Student: How can one binder suit a site where acidic side chains, which prefer water, lie beside hydrophobic ones, which prefer cover? The target is a DUF177 domain-containing protein from Acholeplasmataceae, possibly just one domain of it.

The target sequence is: MKWSLQQLKKFNNEVHEFSYEPNLKARTLETHDILDIKSLHVEGTLKEISFNRFEVLFTITGILVLEDAVTLEEIDYPVDLECEEICDTQMNADEDIYFIEKNTLDLDELVWINIILHKPMRVSNSD

The starting nanobody is: QVQLQESGGGLVQAGGSLRLSCAASGTTYRIKLMGWYRQAPGKERELVASIISAGITQYADSVKGRFTISRDNAKNTVYLQMNSLKPEDTAVYYCAVKVLLGRGSGTFEDYWGQGTQVTVSS

Modelled complex:
Amino acid sequence: MKWSLQQLKKFNNEVHEFSYEPNLKARTLETHDILDIKSLHVEGTLKEISFNRFEVLFTITGILVLEDAVTLEEIDYPVDLECEEICDTQMNADEDIYFIEKNTLDLDELVWINIILHKPMRVSNSD
Amino acid sequence: QVQLQESGGGLVQAGGSLRLSCAASGTTYRIKLMGWYRQAPGKERELVASIISAGITQYADSVKGRFTISRDNAKNTVYLQMNSLKPEDTAVYYCAVKVLLGRGSGTFEDYWGQGTQVTVSS
């Protein structure tokens, strides 16, 4: 799910609700420990909070298939994540914000980075 | 690289309280997530609680209502207040952090503390 900056401005400072099921299975190839995604549901709200700055509040529910670092077994790992992202068209290295690149807010990317952020950390055998 | 200094573990009676702390140093990158995992003898390491820089928290079901996680972003320090401790909470508690690398979102580097023992006697 994506919005152009023009679409975002049409919400006119009102709360925009969304609900969808992203297809992120191909993104699992970018990881060493996420083997599959069985289900994924995302719902939340988007609102412009200041000029070209947007607050995205969303929940991620679903099931990841993880590889156990020790046993190498597949584990069905349920997720129920509450997420907040502040998105802006201007980059600022000192702020915890998501940069809206090419006038496009990519909600699938926000969902992916929050899955990666919140997934269990792997225990390394080599340490 | 990133160094994690844990403190606050020990022996406590059931119903008691402990406060764990972990200070992170050795990076100029943003520490997005800080948290605590635990590992009891013969069990897998499990998430106890985590907190992101924005202040949003997660808790394992077994600790909800008893444990409180907080962080001081200026000090890169995470705290775990453990109340109403039970013998089942006996484990090695590990500080854990995720550091955001570079410009790319979704590129994190994970670091573990050495662990601190928490023992809850009946």

Tutor: It needs to cover the hydrophobic surface while leaving charged groups solvated or paired. All structures and binding effects here come from computation, not experiment. Numbering runs sequentially along each chain, with no antibody scheme.

Student: The first mutant makes two changes in the binder's CDR2 loop, I52T and A54R. I52 rests on target L117, and A54 grazes target E84. Is binding diminished?

Tutor: No, it is predicted to be enhanced, and this becomes the running best. T52 only brushes target L117 and H118, while R54 lies against E84 and I86, forms a salt bridge with E84 and hydrogen-bonds to the D96 backbone. Arginine plausibly suits this acidic patch, but neither change is tested alone.

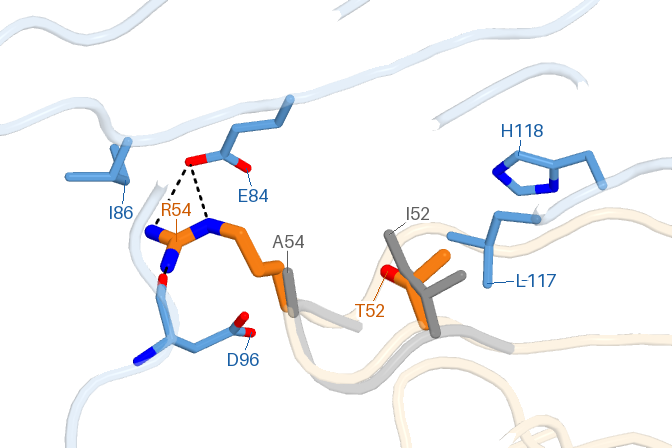
I52T and A54R, with old side chains gray, new ones orange, and target E84, I86, D96, L117 and H118 blue. Throughout, dashed lines are the polar contacts of just the one model drawn; the text follows the consensus of the predictions, so the two can differ.

Student: Binder K98, in CDR3, lies against target L117 and M121, near the like charge of K119. Does K98A bind less well than the running best?

Tutor: Yes, far less well in the prediction, so K98 stays. The mutant cannot be placed reliably on the target. Losing the long side chain probably costs more than any relief from charge repulsion.

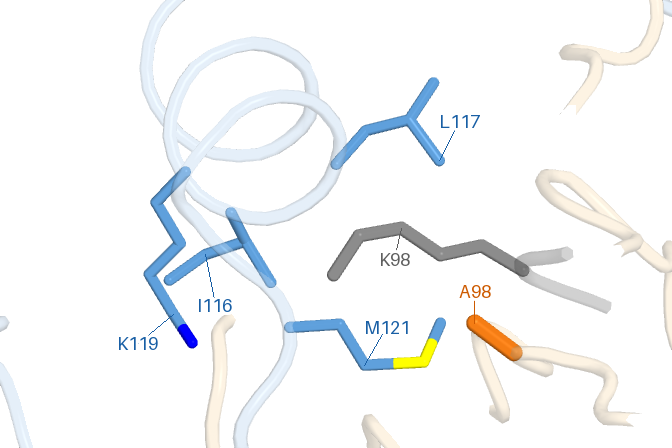
K98A with target I116, L117, K119 and M121.

Student: Binder L33, in CDR1, also meets target L117. Hypothetically, would L33I make binding worse or better?

Tutor: Far worse, as modelled, so leucine is kept. Isoleucine still meets L117, and binder R30 loses a hydrogen bond to the target's D94 backbone. Branching nearer the main chain may disturb the loop, but the contacts hardly explain so large a drop.

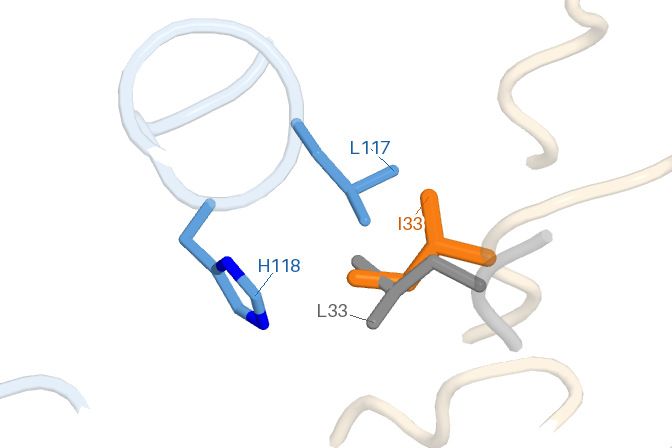
L33I with target L117 and H118.

Student: Binder S105, in CDR3, skims target E109 and I113. How does S105P look for binding?

Tutor: Unremarkable, with predicted binding about the same, and it is not adopted. Proline just grazes target E109, suggesting that neither residue contributes much here.

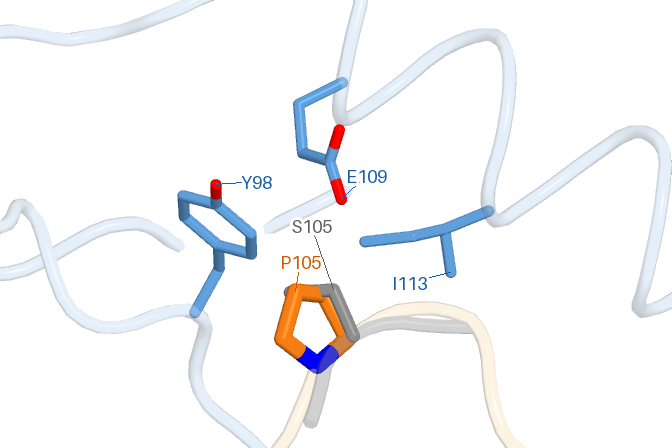
S105P with target Y98, E109 and I113.

Student: Binder S53, in CDR2, hydrogen-bonds to target D96. Is binding diminished in the S53Y mutant?

Tutor: No, computed binding is enhanced, and Y53 joins the running best. The hydrogen bond gives way to packing against D96. The ring's broader surface may be worth more than a small polar contact that competes with water.

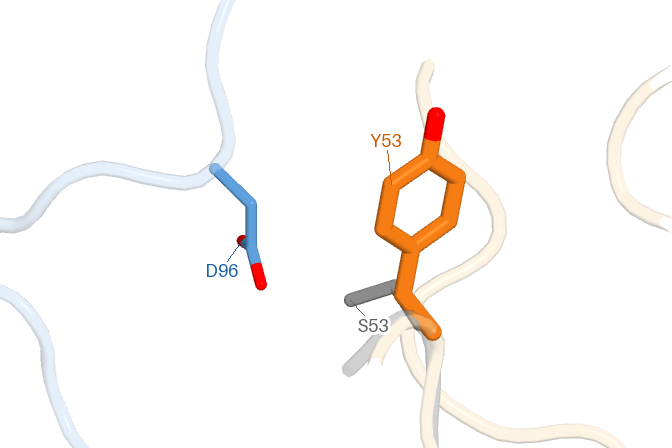
S53Y with target D96.

Student: In this running best, binder S105 hydrogen-bonds to target E109 and sits against both E109 and I113. Does S105Y bind less well?

Tutor: No, it is expected to bind about as well, and serine stays. Tyrosine only brushes target I113, and binder I56 loses contact with target E82. The serine's hydrogen bond therefore seems dispensable.

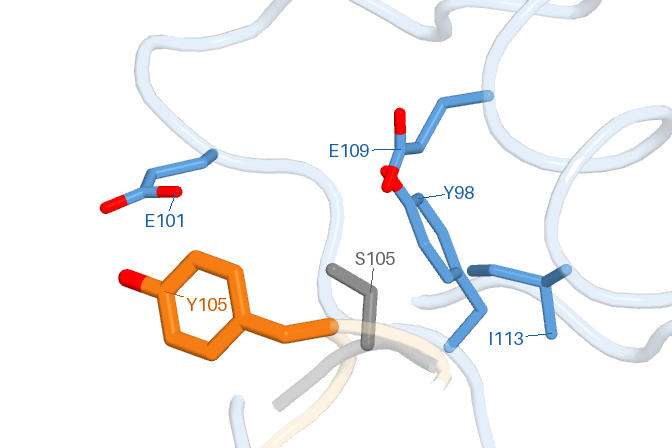
S105Y with target Y98, E101, E109 and I113.

Student: Binder R54 now lies against target E84, I86 and D96, with a salt bridge to D96 and a hydrogen bond to its backbone. Would R54F make binding worse or better?

Tutor: Much worse, by prediction, so R54 remains. No dependable bound arrangement emerges. Phenylalanine offers bulk without charge or side-chain hydrogen bonds, which probably leaves the target's acidic groups without a partner.

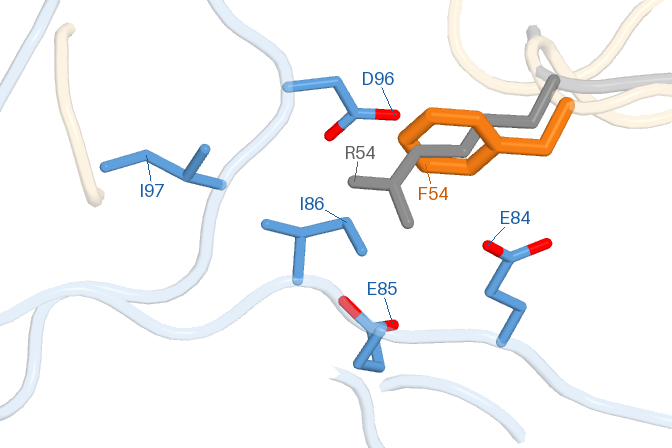
R54F with target E84, E85, I86, D96 and I97.

Student: Binder T52 grazes target H118, and Y53 leans on target D96. How do T52I and Y53K look together?

Tutor: Poor; modelled binding deteriorates sharply, and neither is kept. I52 skims target L117 and H118, and K53 scarcely reaches D96. Binder Y37 and R54 gain contacts, but R30 loses its hydrogen bonds to the target's D94 and E95 backbone. Adding positive charge near an acid seems insufficient, though the blame cannot be divided between the changes.

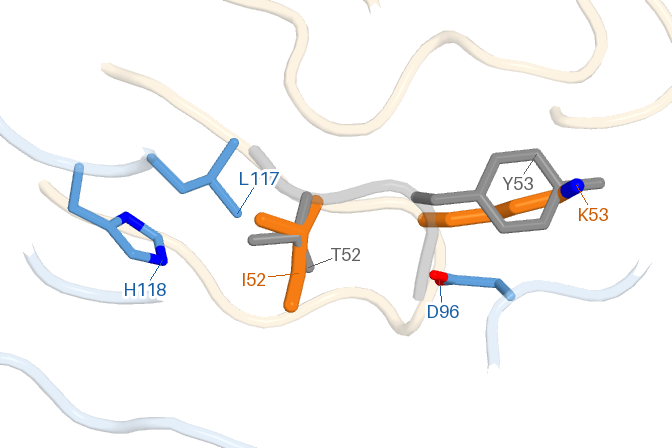
T52I and Y53K with target D96, L117 and H118.

Student: Binder I56, in CDR2, rests against E82 on a target strand. Is binding diminished with I56Y?

Tutor: No, the prediction is enhanced binding, so Y56 is carried forward. It contacts target E82 and E84 and hydrogen-bonds to E84, while binder Q58 gains a hydrogen bond to the target's D80 backbone. Tyrosine likely suits this acidic strand because it preserves packing and adds a hydroxyl donor.

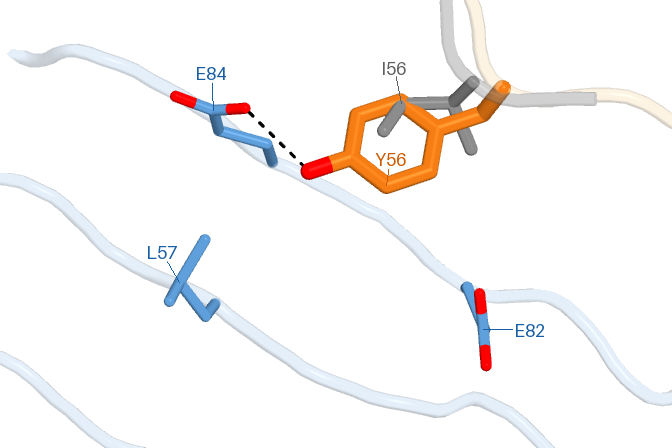
I56Y with target L57, E82 and E84.

Student: In CDR3, binder V97 brushes target M121, and F108 covers I113, I116 and L117 on the target helix. Does a mutant with V97I and F108D bind less well than the running best?

Tutor: Yes, far less well as computed, and both are dropped. I97 still only brushes M121. D108 keeps contact with I116 and forms salt bridges with target K119 and R122, while other contacts shift across the interface. The new charge pairs may not repay uncovering the hydrophobic helix, although V97I could share responsibility.

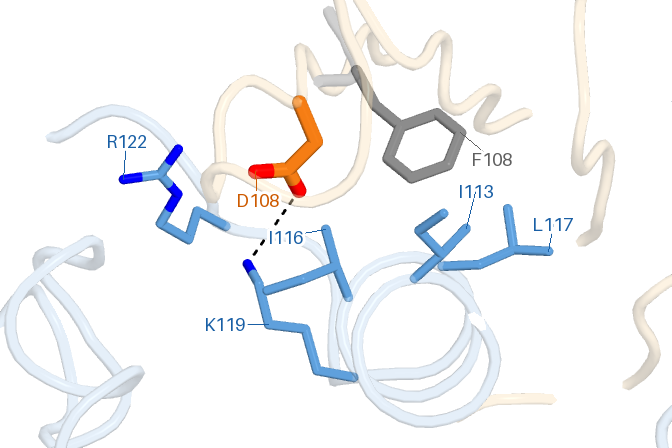
F108D with target I113, I116, L117, K119 and R122.

Student: With Y56 in place, binder S105 only skims target E109 and I113. Would S105Y on this background make binding worse or better?

Tutor: Neither, as far as the prediction goes, so the running best stands. Tyrosine now lies against target Y98, but that contact apparently adds little.

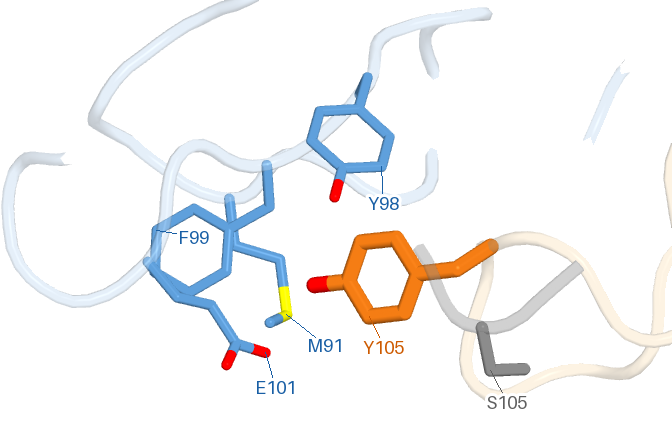
S105Y, with the old binder laid onto the new pose, and target M91, Y98, F99 and E101.

Student: Binder R54 forms salt bridges with target E84 and D96. Binder K98 contacts target L117 and M121 and hydrogen-bonds to the I116 backbone. How does R54Y with K98L look?

Tutor: Poor; expected binding falls steeply, and the pair is discarded. The binder sits differently, with Y54 against target L81, C83, N114, L117 and H118, hydrogen-bonding to N114, and L98 retaining only M121. The changes are not separated here, but the result fits the earlier hints that both positions prefer long, positive side chains.

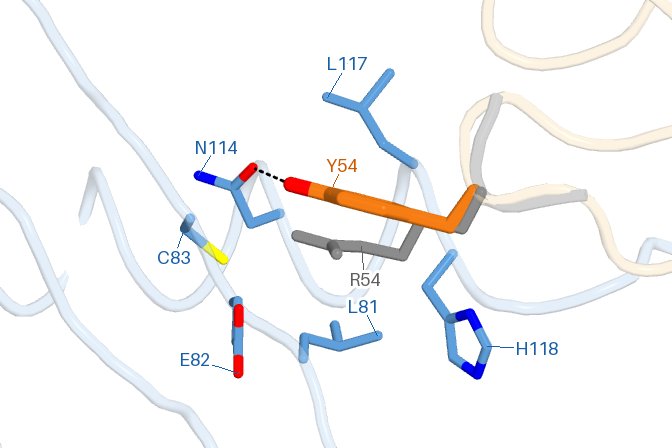
R54Y, with the old binder laid onto the new pose, and target L81, E82, C83, N114, L117 and H118.

Student: Binder G104, in CDR3, makes glancing contact with target Y98, E109 and I113. Is binding diminished in G104Y?

Tutor: No, predicted binding is roughly unchanged, and glycine stays. The ring reaches target M91 and F99. As at position 105, extra contact from this stretch of the loop seems to bring no net benefit.

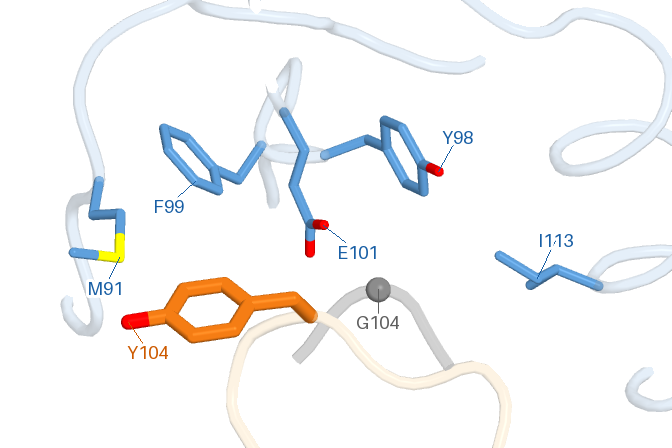
G104Y with target M91, Y98, F99, E101 and I113.

Student: Binder R30, in CDR1, hydrogen-bonds to the backbone of target D94 and E95 and lies along E95 and D96. Does R30G bind less well than the running best?

Tutor: Yes, much less well in the model, so arginine is retained. Glycine has no lasting target contact. Binder Y37 gains contact with target M121, and binder R103 loses target M91. The change probably removes an anchor on the acidic loop and may also loosen CDR1.

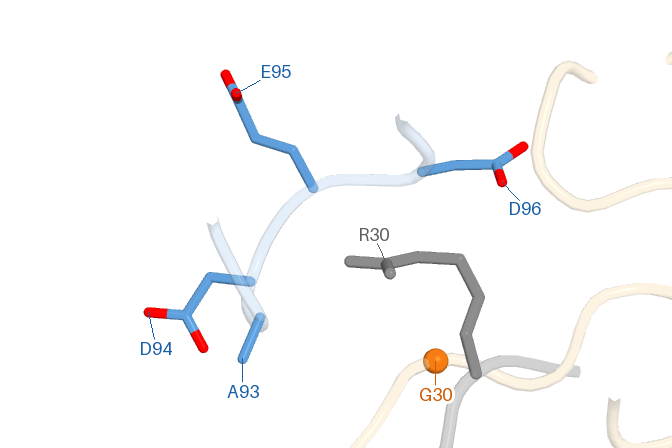
R30G with target A93, D94, E95 and D96.

Student: Binder D110, in CDR3, sits against target M121. Hypothetically, would D110P make binding worse or better?

Tutor: Better, by prediction, and P110 enters the running best. It still meets M121, and binder K98 gains a hydrogen bond to the target's L117 backbone. A nonpolar ring plausibly suits methionine better than a carboxylate does, and proline may also steady the loop.

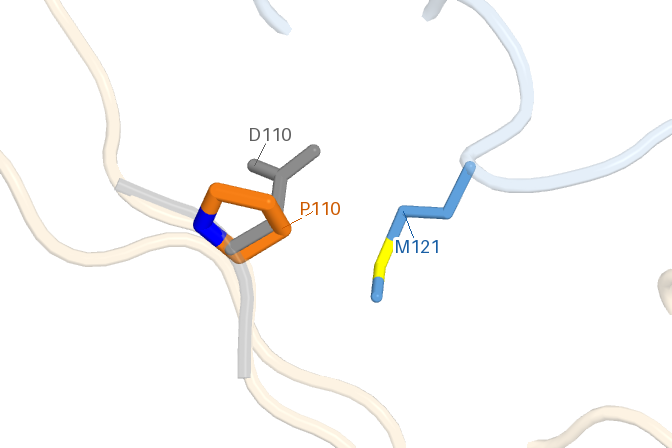
D110P with target M121.

Student: Binder Y56 contacts target E82 and hydrogen-bonds to E84, while F108 covers target I113, I116 and L117. How does Y56T with F108H look?

Tutor: Poor; computed binding deteriorates greatly, so both stay as they are. There is no trustworthy placement from which to read contacts. Threonine may be too short to reach E84, and histidine too polar for the helix, but either change could dominate.

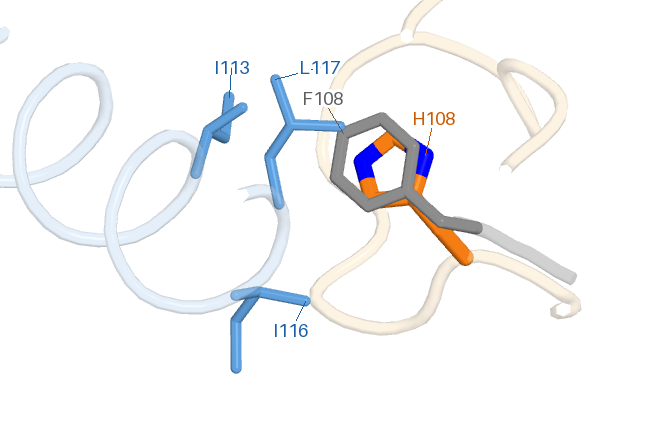
F108H with target I113, I116 and L117.

Student: Binder K32, in CDR1, forms a salt bridge with target D96 and touches L117. Is binding diminished in K32L?

Tutor: Yes, it is predicted to be greatly diminished, with no reliable complex, and K32 stays. Lysine probably serves both surfaces, with its charged tip at D96 and its hydrocarbon stem at L117. Leucine cannot supply the charge.

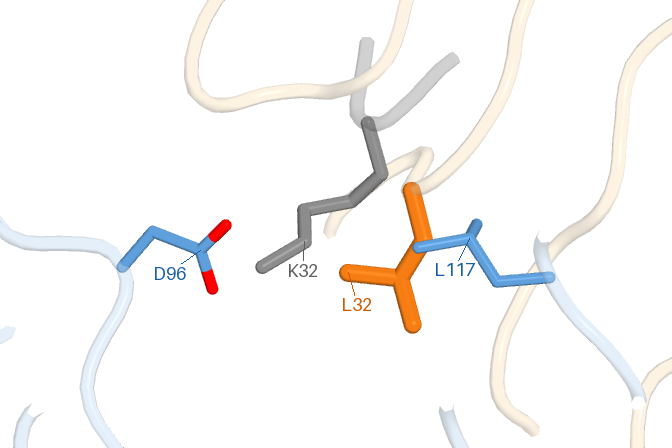
K32L with target D96 and L117.

Student: Which design is best overall?

Tutor: The one carrying I52T, S53Y, A54R, I56Y and D110P. It is predicted to bind far better than the start, with a confidently modelled interface.

Its sequence is: QVQLQESGGGLVQAGGSLRLSCAASGTTYRIKLMGWYRQAPGKERELVASITYRGYTQYADSVKGRFTISRDNAKNTVYLQMNSLKPEDTAVYYCAVKVLLGRGSGTFEPYWGQGTQVTVSS

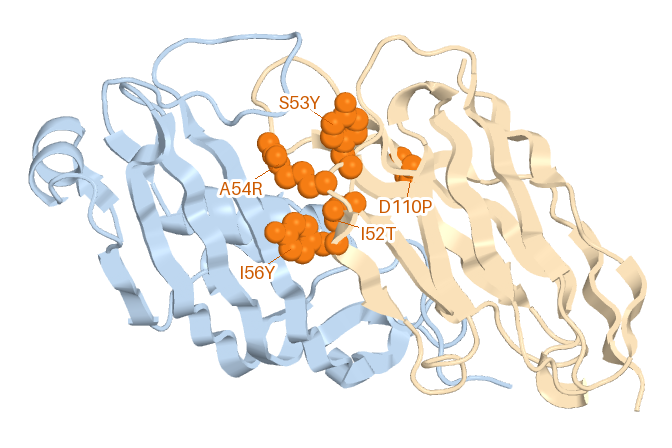
The whole final complex, with the target pale blue, the binder pale orange, and side chains that differ from the start as orange spheres.

Student: What does this target want from a binder?

Tutor: On the acidic side, the predictions favor long, positive side chains at binder R30, K32 and R54, engaging target E84 and the loop from D94 to D96. They also favor tyrosines at binder positions 53 and 56, one resting on target D96 and the other hydrogen-bonding to E84.

Over target I113, I116, L117 and M121, they favor nonpolar cover from binder L33, P110 and probably F108, whose changes are only tested in pairs. Binder K98 combines such cover with hydrogen bonds to the target backbone.

The changes at binder positions 104 and 105 make little predicted difference. The predictions argue against stripping the positive anchors, swapping L33 even for its isomer, or trading hydrophobic cover on the helix for new salt bridges.